Target, a bacterial SnoaL-like domain-containing protein: MSLEEKIVSAVHTYLASFERKDLDAIIDLYADDCWIEDPVGSDRKVGKPALREFYQIAMDAGAKGTLESEIRVAGNEAAFAFCIEIETKKGPMTINPIDVMTFNEEGKITSMRAFFGPRNQRMV

Starting nanobody: QVQLVESGGGLVQAGGSLRLSCAASERSFDINAMGWFRQAPGKEREFVAAIDLLFGSRDYADSVKGRFTISRDNNKNTISLQMNSLKPEDTAVYYCAASDFLGLLKPEEDYEHWGQGTQVTVSS

A model of the two together, with the target as the first chain:
């Protein structure tokens, strides 16, 4: 598979893994020397142990991810719009982020930044 | 109604430390974000720190990075602000704020609920 094909496959696996609650599948998409900012501006969560804590919380909240745009790939980077549904005390909520990811030559995610704010959230 | 109660303000010498706390009422089951702001005499209120109550992500104003730490109590809707290496420039009324929106919120208009404020005075 080309790097582009690996990147596209990784994004589809990433989104599908939330509903399946497949924490190992998400973490296996990342390189060992990875980090995330979620949302952008937050303190970085660095390395797979920190990412496991983060994604476990999302899965415990019932996160379901759905792609809302074609995946843009340029070089070793990708950006995509998606919808994430989570359960809150007041009922289901949707968030519509744009994620930007960087990848290494093996197609593993080296960084992820999620762009969203108050205008990108609503109750279902 | 959400009610926010700050505590821990006071007088401290430069270089010293203070810990502020803010408790949200139990009726605030839909609070997803909290933060600290401050207002010095003759100045506009400014962002200090934010925390996402679901994921625990945190962010800080550049002026306080490395000196202040926002944290949440795992058992309650309570956040704190540990303030170390205090400077006279940190003198202000400190306000706790809360929002129904998820994420790290910096603009004060993204926060729907505010405390009464607690005075912090740093003497030279």
């Amino acid at each position: 598979m080309s790097l582009e094909e690996k990147i596209v496959s990784a994004v589809h696996t990433y989104l599908a893994s939330f509903e399946r609650k497949d924490l190992d599948a998400i973490i296996d998409l990342y390189a060992d020397d990875c980090w995330i900012e979620d949302p952008v501006g937050s303190d970085r969560k660095v390395g797979k142990p920190a990412l496991r804590e983060f994604y476990q919380i999302a899965m415990d909240a019932g996160a379901k991810g759905t792609l809302e745009s074609e995946i843009r790939v340029a070089g070793n980077e990708a950006a995509f719009a998606f919808c994430i549904e989570i359960e809150t005390k007041k009922g289901p909520m949707t968030i519509n982020p744009i994620d930007v990811m960087t990848f290494n030559e093996e197609g593993k995610i080296t960084s992820m930044r999620a762009f969203f704010g108050p205008r990108n959230q609503r109750m279902v | 109604q959400v009610q926010l109660v700050e505590s821990g303000g006071g007088l401290v010498q430069a270089g010293g430390s203070l810990r502020l706390s803010c408790a949200a009422s139990e009726r605030s089951f839909d609070i997803n974000a909290m933060g600290w702001f401050r207002q010095a005499p003759g100045k506009e209120r400014e962002f200090v720190a934010a925390i996402d109550l679901l994921f625990g992500s945190r962010d800080y104003a550049d002026s306080v990075k490395g000196r202040f730490t926002i944290s949440r109590d795992n058992n309650k809707n309570t956040i704190s602000l540990q303030m170390n290496s205090l400077k006279p420039e940190d003198t202000a009324v400190y306000y706790c704020a809360a929002s129904d929106f998820l994420g790290l919120l910096k603009p004060e208009e993204d926060y729907e609920h505010w405390g009464q404020g607690t005075q912090v005075t740093v003497s030279s």

The site spans a target loop from Asp38 to Lys45, a helical patch at Phe54, Ile57 and Ala58, the stretch from Ile86 to Ile95, and Phe116, Pro118 and Gln121 near the C-terminus. Numbering is sequential along each chain, not by antibody convention. All structures and effects come from comparing computed models, and none is measured. Substitutions are always in the nanobody, and the baseline is the best design so far.

## Mutant 1

CDR1 receives aspartate in place of Phe29, which grazes target Lys89, and serine in place of Ala33, which has no steady contact. Predicted affinity rises, and this mutant becomes the baseline. Asp29 forms a salt bridge with Lys89, while Ser33 stays out of contact. Charge pairing is the likely gain, although neither substitution is tested alone.

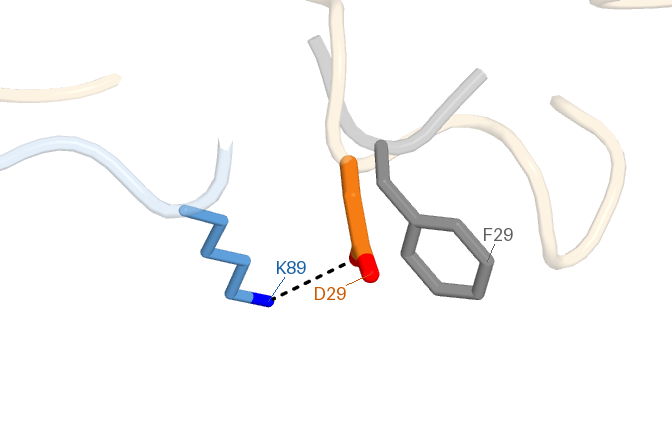
Aspartate in place of Phe29 beside target Lys89, with the old side chain gray, the new one orange and target residues blue. Throughout, dashed lines are the polar contacts of just the one model drawn; a bond that most other predictions lack is treated as absent in the text.

## Mutant 2

This mutant has leucine in place of Asn32, glutamate in place of Asp100 and proline in place of Leu105. On the target, Asn32 brushes Thr88 and Met93, Asp100 forms a salt bridge with Lys90, and Leu105 rests on Pro118. The predicted effect is strongly positive, and all three are carried forward.

Leu32 lies against target Lys89, Lys90 and Met93, Glu100 hydrogen-bonds to Lys90 through backbone, and Pro105 only skims Pro118. Nanobody Ile31 gains a backbone hydrogen bond to Lys89, while Asp29 loses its salt bridge. Leucine plausibly suits the methionine and the nonpolar lysine stems, but the credit cannot be divided.

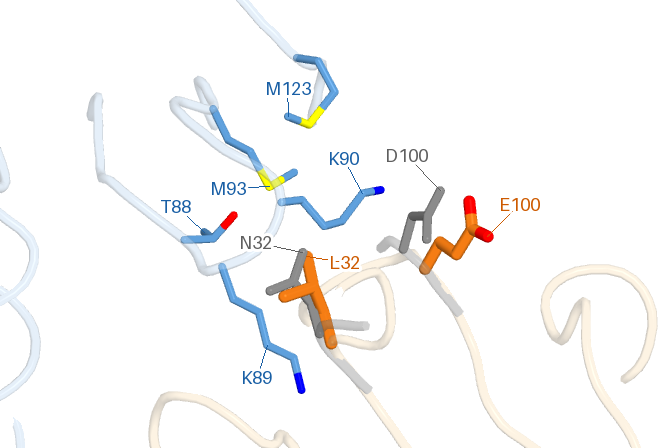
Leucine in place of Asn32 and glutamate in place of Asp100, with target Thr88, Lys89, Lys90 and Met93.

## Mutant 3

Asparagine goes in place of Asp29, alanine in place of Ser57 and leucine in place of Gly103. Asp29 now only grazes target Lys89 and Lys90, Ser57 hydrogen-bonds to the target's Asp38 backbone, and Gly103 skims target Pro39 and Phe116. The calculation strongly disfavors the combination. The nanobody binds in a different modelled pose, with Asn29 out of contact, Ala57 on Pro39 and Leu103 on target Met93 and Gln121. Losing the serine hydroxyl or crowding the glycine position could explain the shift.

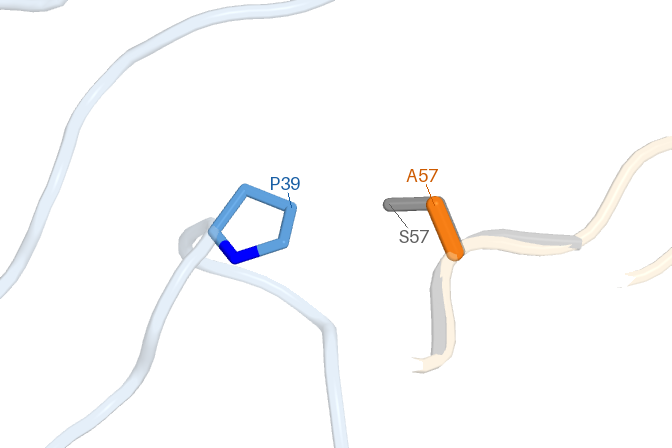
Alanine in place of Ser57 near target Pro39, with the old nanobody laid onto the new pose.

## Mutant 4

CDR3 takes tryptophan in place of Glu100, which bonds to target Lys90, and isoleucine in place of Asp110, which rests on target Pro118. Predicted affinity falls sharply. Ile110 keeps that contact, and Trp100 reaches target Met93 and Gln121 through Met123. However, nanobody Ile31 and Leu32 let go of the two lysines, suggesting that the new contacts come at the expense of CDR1.

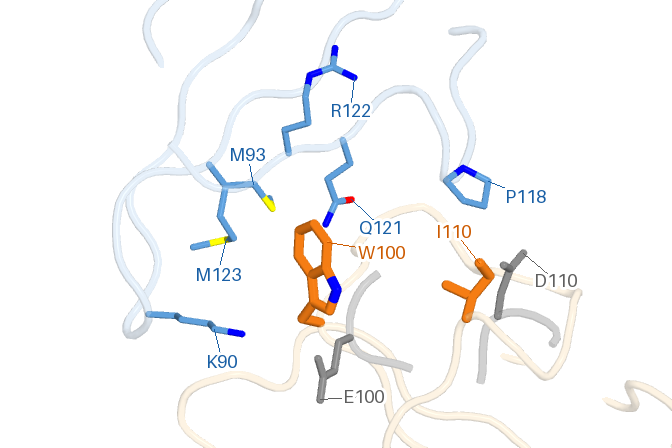
Tryptophan in place of Glu100 and isoleucine in place of Asp110, with target Lys90, Met93, Pro118 and Gln121 to Met123.

## Mutant 5

Threonine in place of Arg58 is paired with tyrosine in place of Phe101. Arg58 holds target Asp43 through backbone hydrogen bonds and a salt bridge, and Phe101 lies on target Pro118 and Gln121. Predicted affinity is essentially unchanged, so the baseline stands. Thr58 keeps the backbone pairing and adds its own hydrogen bond to Asp43, and Tyr101 keeps the ring's contacts. The salt bridge appears dispensable.

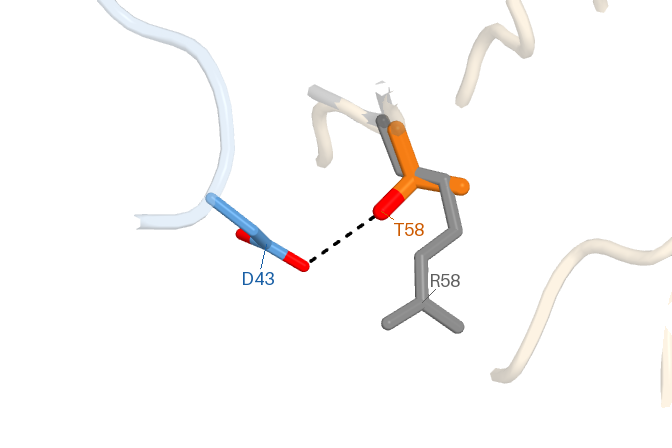
Threonine in place of Arg58 beside target Asp43.

## Mutant 6

The substitutions are lysine in place of Ser57, which bonds to the target's Asp38 backbone, and phenylalanine in place of Leu102, which has a backbone hydrogen bond to target Gln121. The mutant underperforms badly in silico. No reliable binding arrangement emerges, so crowding by either larger side chain is only a conjecture.

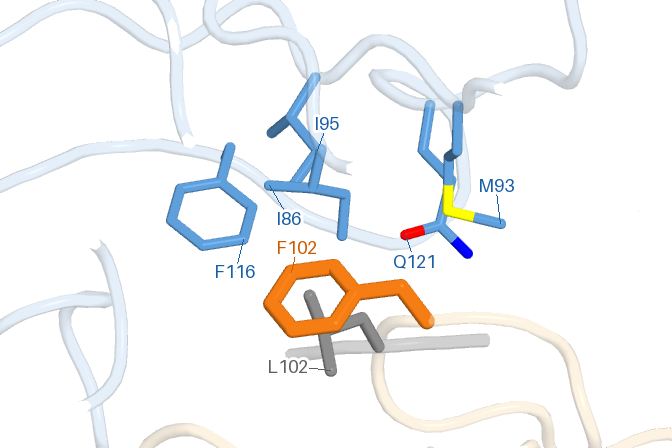
Phenylalanine in place of Leu102, with target Ile86, Met93, Ile95, Phe116 and Gln121.

## Mutant 7

This mutant carries tyrosine in place of Asp59, arginine in place of Glu100 and tyrosine in place of Phe101. The old residues contact target Ser42, Lys90, and Pro118 with Gln121, respectively. The predicted effect is strongly negative. Tyr59 shifts to target Gly41, Tyr101 keeps its partners, and Arg100 finds no steady contact. Nanobody Ile31 and Leu32 again release the lysines. Since Tyr101 is tolerated in mutant 5, a positive charge near Lys90 is a likelier cause, though Tyr59 may contribute.

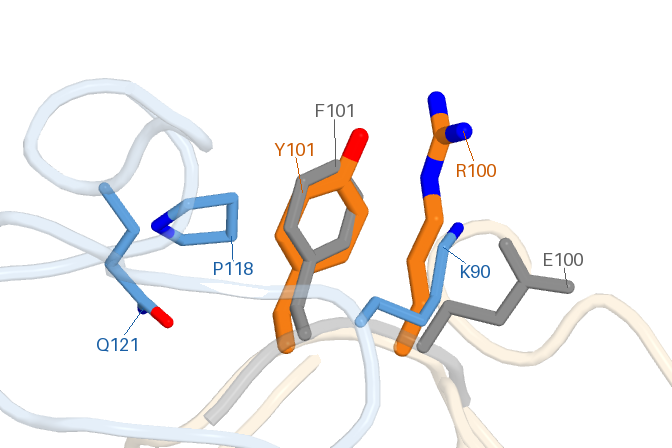
Tyrosine in place of Phe101 and arginine in place of Glu100, with target Lys90, Pro118 and Gln121.

## Mutant 8

Asparagine in place of Asp29, which grazes the target lysines, accompanies proline in place of Leu54, which leans on target Ile57. The calculation shows no clear preference, and neither is kept. Asn29 loses contact and Pro54 scarcely reaches Ile57. Nanobody Ile31 and Leu32 release the lysines, but a new salt bridge from Glu100 to target Lys90 may compensate. The result points to Ala57 or Leu103 as the problem in mutant 3.

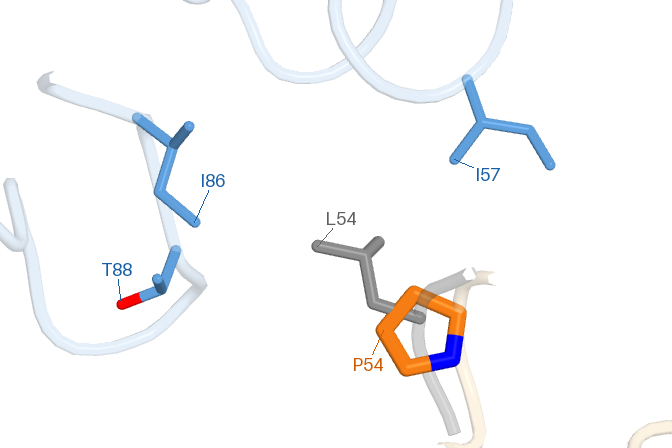
Proline in place of Leu54, with target Ile57, Ile86 and Thr88.

## Mutant 9

Here serine stands in place of Asp30, leucine in place of Gly56 and threonine in place of Arg58. Asp30 brushes target Lys90, Gly56 has no steady partner, and Arg58 holds target Asp43. The mutant performs level with the baseline in silico and is set aside. Ser30 still brushes Lys90, Leu56 just reaches target Lys45, and Thr58 preserves the backbone pairing. Positions 30 and 56 seem too peripheral for these changes to matter.

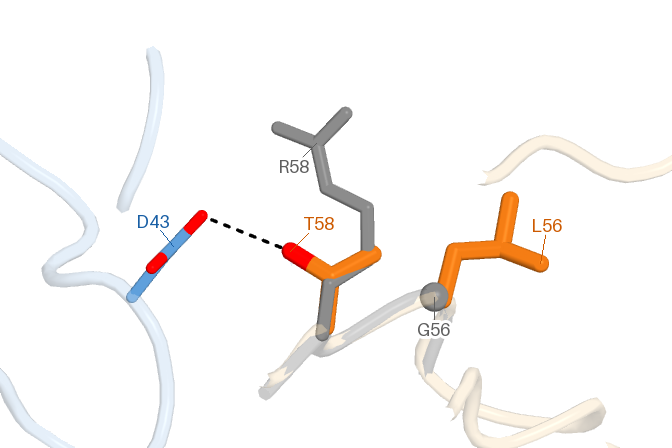
Threonine in place of Arg58 and leucine in place of Gly56, with target Asp43.

## Mutant 10

Serine in place of Asp30, which lightly contacts target Lys90, now comes with proline in place of Leu104, which rests on target Pro39 and Ser42. The calculation favors this mutant, making it the baseline.

Ser30 stays marginal and Pro104 has no steady contact. Elsewhere, nanobody Phe55 gains target Ile86, Tyr60 meets target Asp43, and Pro105 settles on target Pro118, while Arg58 retains only its backbone pairing. Ser30 brings no evident gain in mutant 9, so the proline may be helping indirectly by stiffening CDR3.

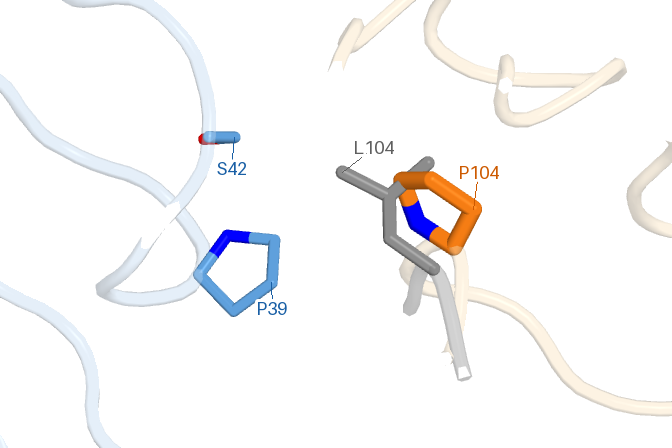
Proline in place of Leu104, with target Pro39 and Ser42.

## Mutant 11

The substitutions are tryptophan in place of Phe55, histidine in place of Ser57 and asparagine in place of Phe101. Phe55 nestles among target Phe54, Ile57, Ala58 and Ile86, Ser57 bonds to target Asp38 and Lys45, and Phe101 covers target Pro118 and Gln121. Predicted affinity falls steeply, and the model cannot place the nanobody with confidence. Added bulk in CDR2 or the missing ring in CDR3 could be responsible.

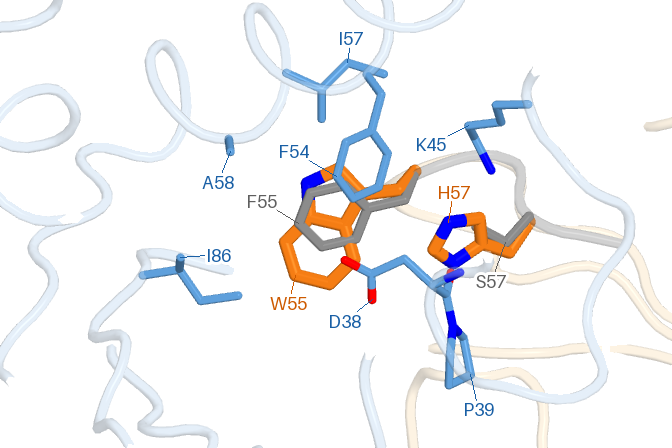
Tryptophan in place of Phe55 and histidine in place of Ser57, laid onto the baseline pose with target Asp38, Lys45, Phe54, Ile57, Ala58 and Ile86.

## Mutant 12

Arginine goes in place of Ser30, which skims target Lys90, and valine in place of Ser57, which bonds to target Asp38 and Lys45. The pair is heavily disfavored by the calculation, and the binding arrangement is uncertain. Valine's side chain cannot form hydrogen bonds, and arginine brings positive charge toward the lysines, so either could be at fault.

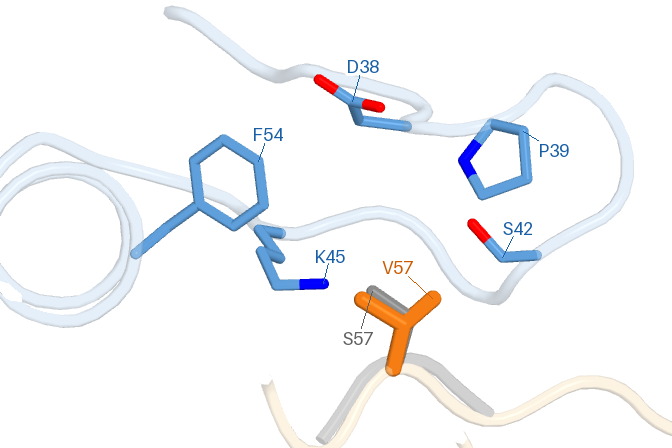
Valine in place of Ser57, laid onto the baseline pose with target Asp38, Pro39, Ser42 and Lys45.

## Mutant 13

This mutant combines valine in place of Ile31, leucine in place of Gly56 and threonine in place of Arg58. Ile31 and Arg58 bond through backbone to target Lys89 and Asp43, respectively, and Gly56 has no steady contact. The predicted effect is neutral, and the baseline is retained. Val31 and Thr58 preserve those bonds, and Leu56 grazes target Lys45. Backbone bonding probably explains why these side chains can vary.

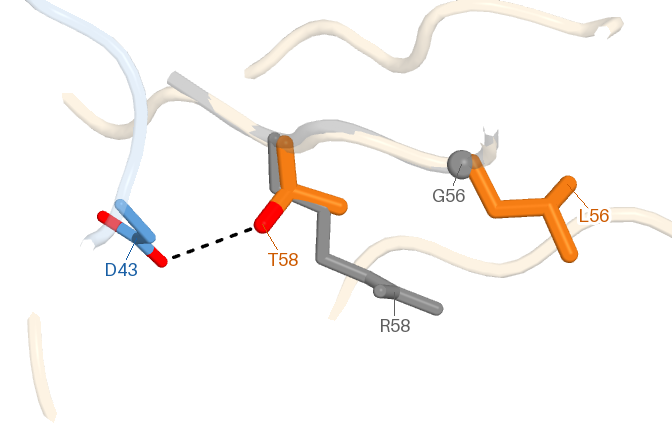
Threonine in place of Arg58 and leucine in place of Gly56, shown with target Asp43.

## Mutant 14

Tryptophan in place of Leu54, which contacts target Ile57, is joined by threonine in place of Leu102, which bonds to target Gln121. The mutant underperforms by a wide margin in silico. Trp54 lies against target Ala61, Ile86 and Thr88, while Thr102 keeps the backbone bond and meets target Ile95. Nanobody Ser28, Ile31 and Leu32 all lose target Lys89, perhaps because the large ring beside Thr88 disturbs that loop.

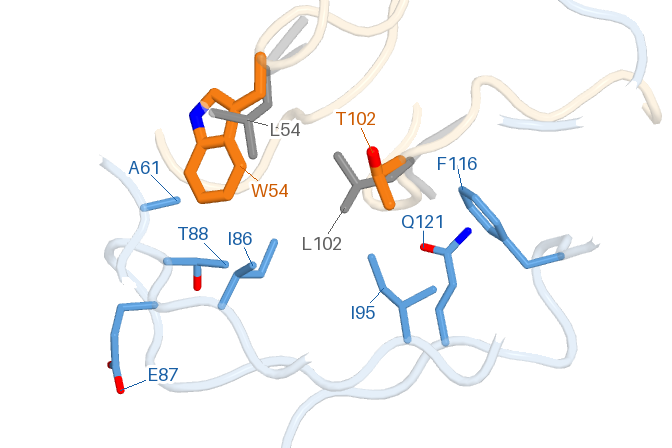
Tryptophan in place of Leu54 and threonine in place of Leu102, with target Ala61, Ile86, Thr88, Ile95 and Gln121.

## Mutant 15

Asparagine appears both in place of Leu32, which lies on target Lys89, Lys90 and Met93, and in place of Ser57, which bonds to target Asp38 and Lys45. Predicted affinity falls markedly. Asn57 keeps these bonds and also touches target Ser42, whereas Asn32 only brushes Met93. Nanobody Ser28 and Ile31 lose their bonds to Lys89, and Phe55 loses target Ile86. Together with mutant 2, this suggests that Leu32 anchors CDR1, although Asn57 is not cleared.

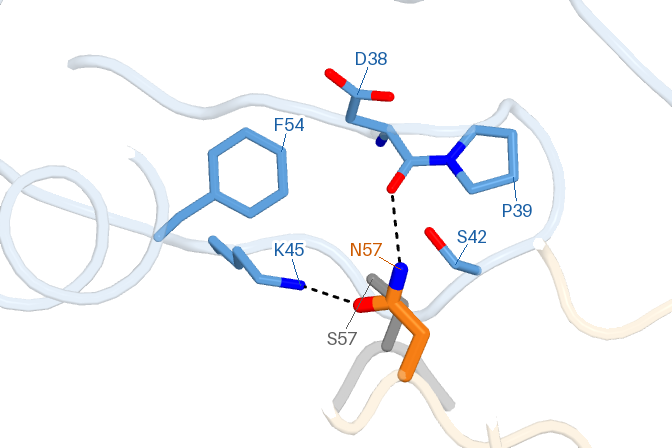
Asparagine in place of Ser57, with target Asp38, Pro39, Ser42 and Lys45.

## Mutant 16

The nanobody receives valine in place of Ile31, threonine in place of Arg58 and tyrosine in place of Phe101. The old residues engage target Lys89, Asp43, and Pro118 with Gln121, respectively. Predicted affinity holds steady, and none is adopted. Each new residue keeps the same partners, consistent with positions that need mainly a backbone bond or an aromatic ring.

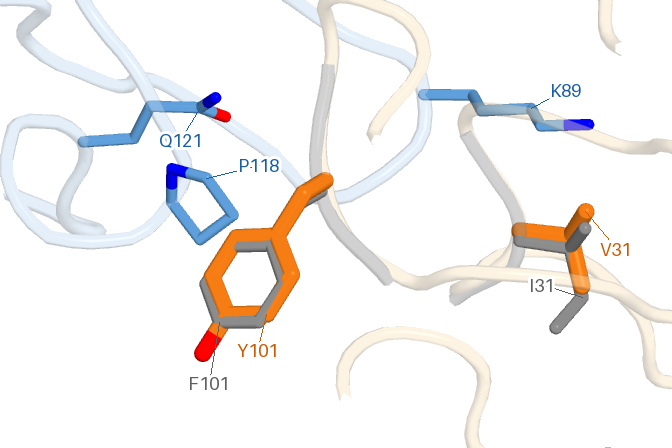
Tyrosine in place of Phe101 and valine in place of Ile31, with target Lys89, Pro118 and Gln121.

## Mutant 17

Aspartate goes in place of Ser28, tryptophan in place of Phe101 and aspartate in place of Gly103. On the target, Ser28 has a backbone hydrogen bond to Lys89, Phe101 covers Pro118 and Gln121, and Gly103 skims Asp38, Pro39 and Phe116. The predicted effect is large and negative, with no dependable placement of the nanobody. Asp103 might be crowded or repelled by Asp38, but the other substitutions cannot be excluded.

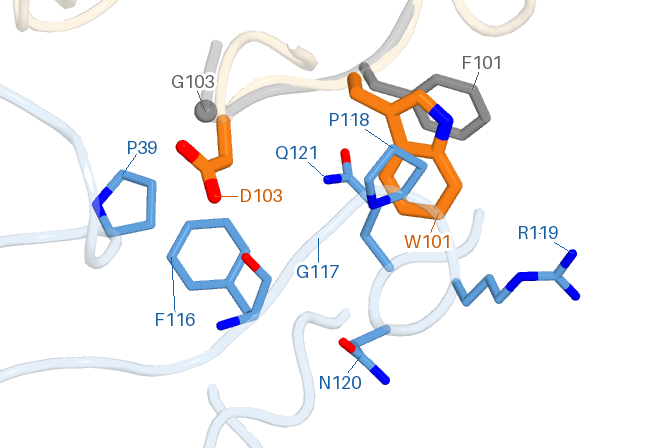
Tryptophan in place of Phe101 and aspartate in place of Gly103, laid onto the baseline pose with target Pro39, Phe116, Pro118 and Gln121.

## Final design

Mutant 10 is the best overall, with a confidently modelled interface and predicted affinity far above the start. It carries Asp29, Ser30, Leu32, Ser33, Glu100, Pro104 and Pro105.

Final sequence: QVQLVESGGGLVQAGGSLRLSCAASERSDSILSMGWFRQAPGKEREFVAAIDLLFGSRDYADSVKGRFTISRDNNKNTISLQMNSLKPEDTAVYYCAASEFLGPPKPEEDYEHWGQGTQVTVSS

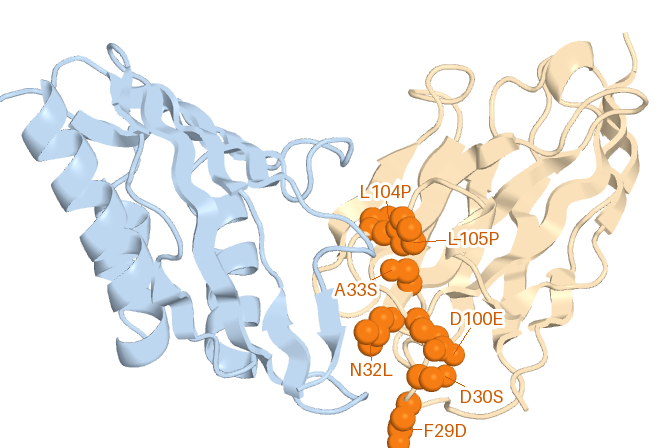
The final complex, with the target pale blue, the nanobody pale orange and side chains that differ from the start as orange spheres.

## What the target prefers

The predictions favor leucine at nanobody position 32 against target Lys89, Lys90 and Met93, supported by CDR1 backbone hydrogen bonds and an acidic residue at position 100. In CDR2, the best design sets Phe55 in the target's nonpolar patch and uses the small, polar Ser57 to bond with target Asp38 and Lys45. In CDR3, the predictions favor phenylalanine or tyrosine at 101 over target Pro118 and Gln121, Leu102 bonded through backbone to Gln121, glycine at 103 and prolines at 104 and 105. Nanobody positions 31 and 58 bond mainly through backbone and accept valine and threonine, respectively.

The predictions argue against replacing nanobody Ser57 or Gly103, putting arginine near the target lysines, or introducing tryptophan at 54, 55, 100 or 101. Each warning rests on combined substitutions, so individual blame remains uncertain. New contacts do not appear to pay when they cost CDR1 its hold on target Lys89 and Lys90 without restoring a charge pair there.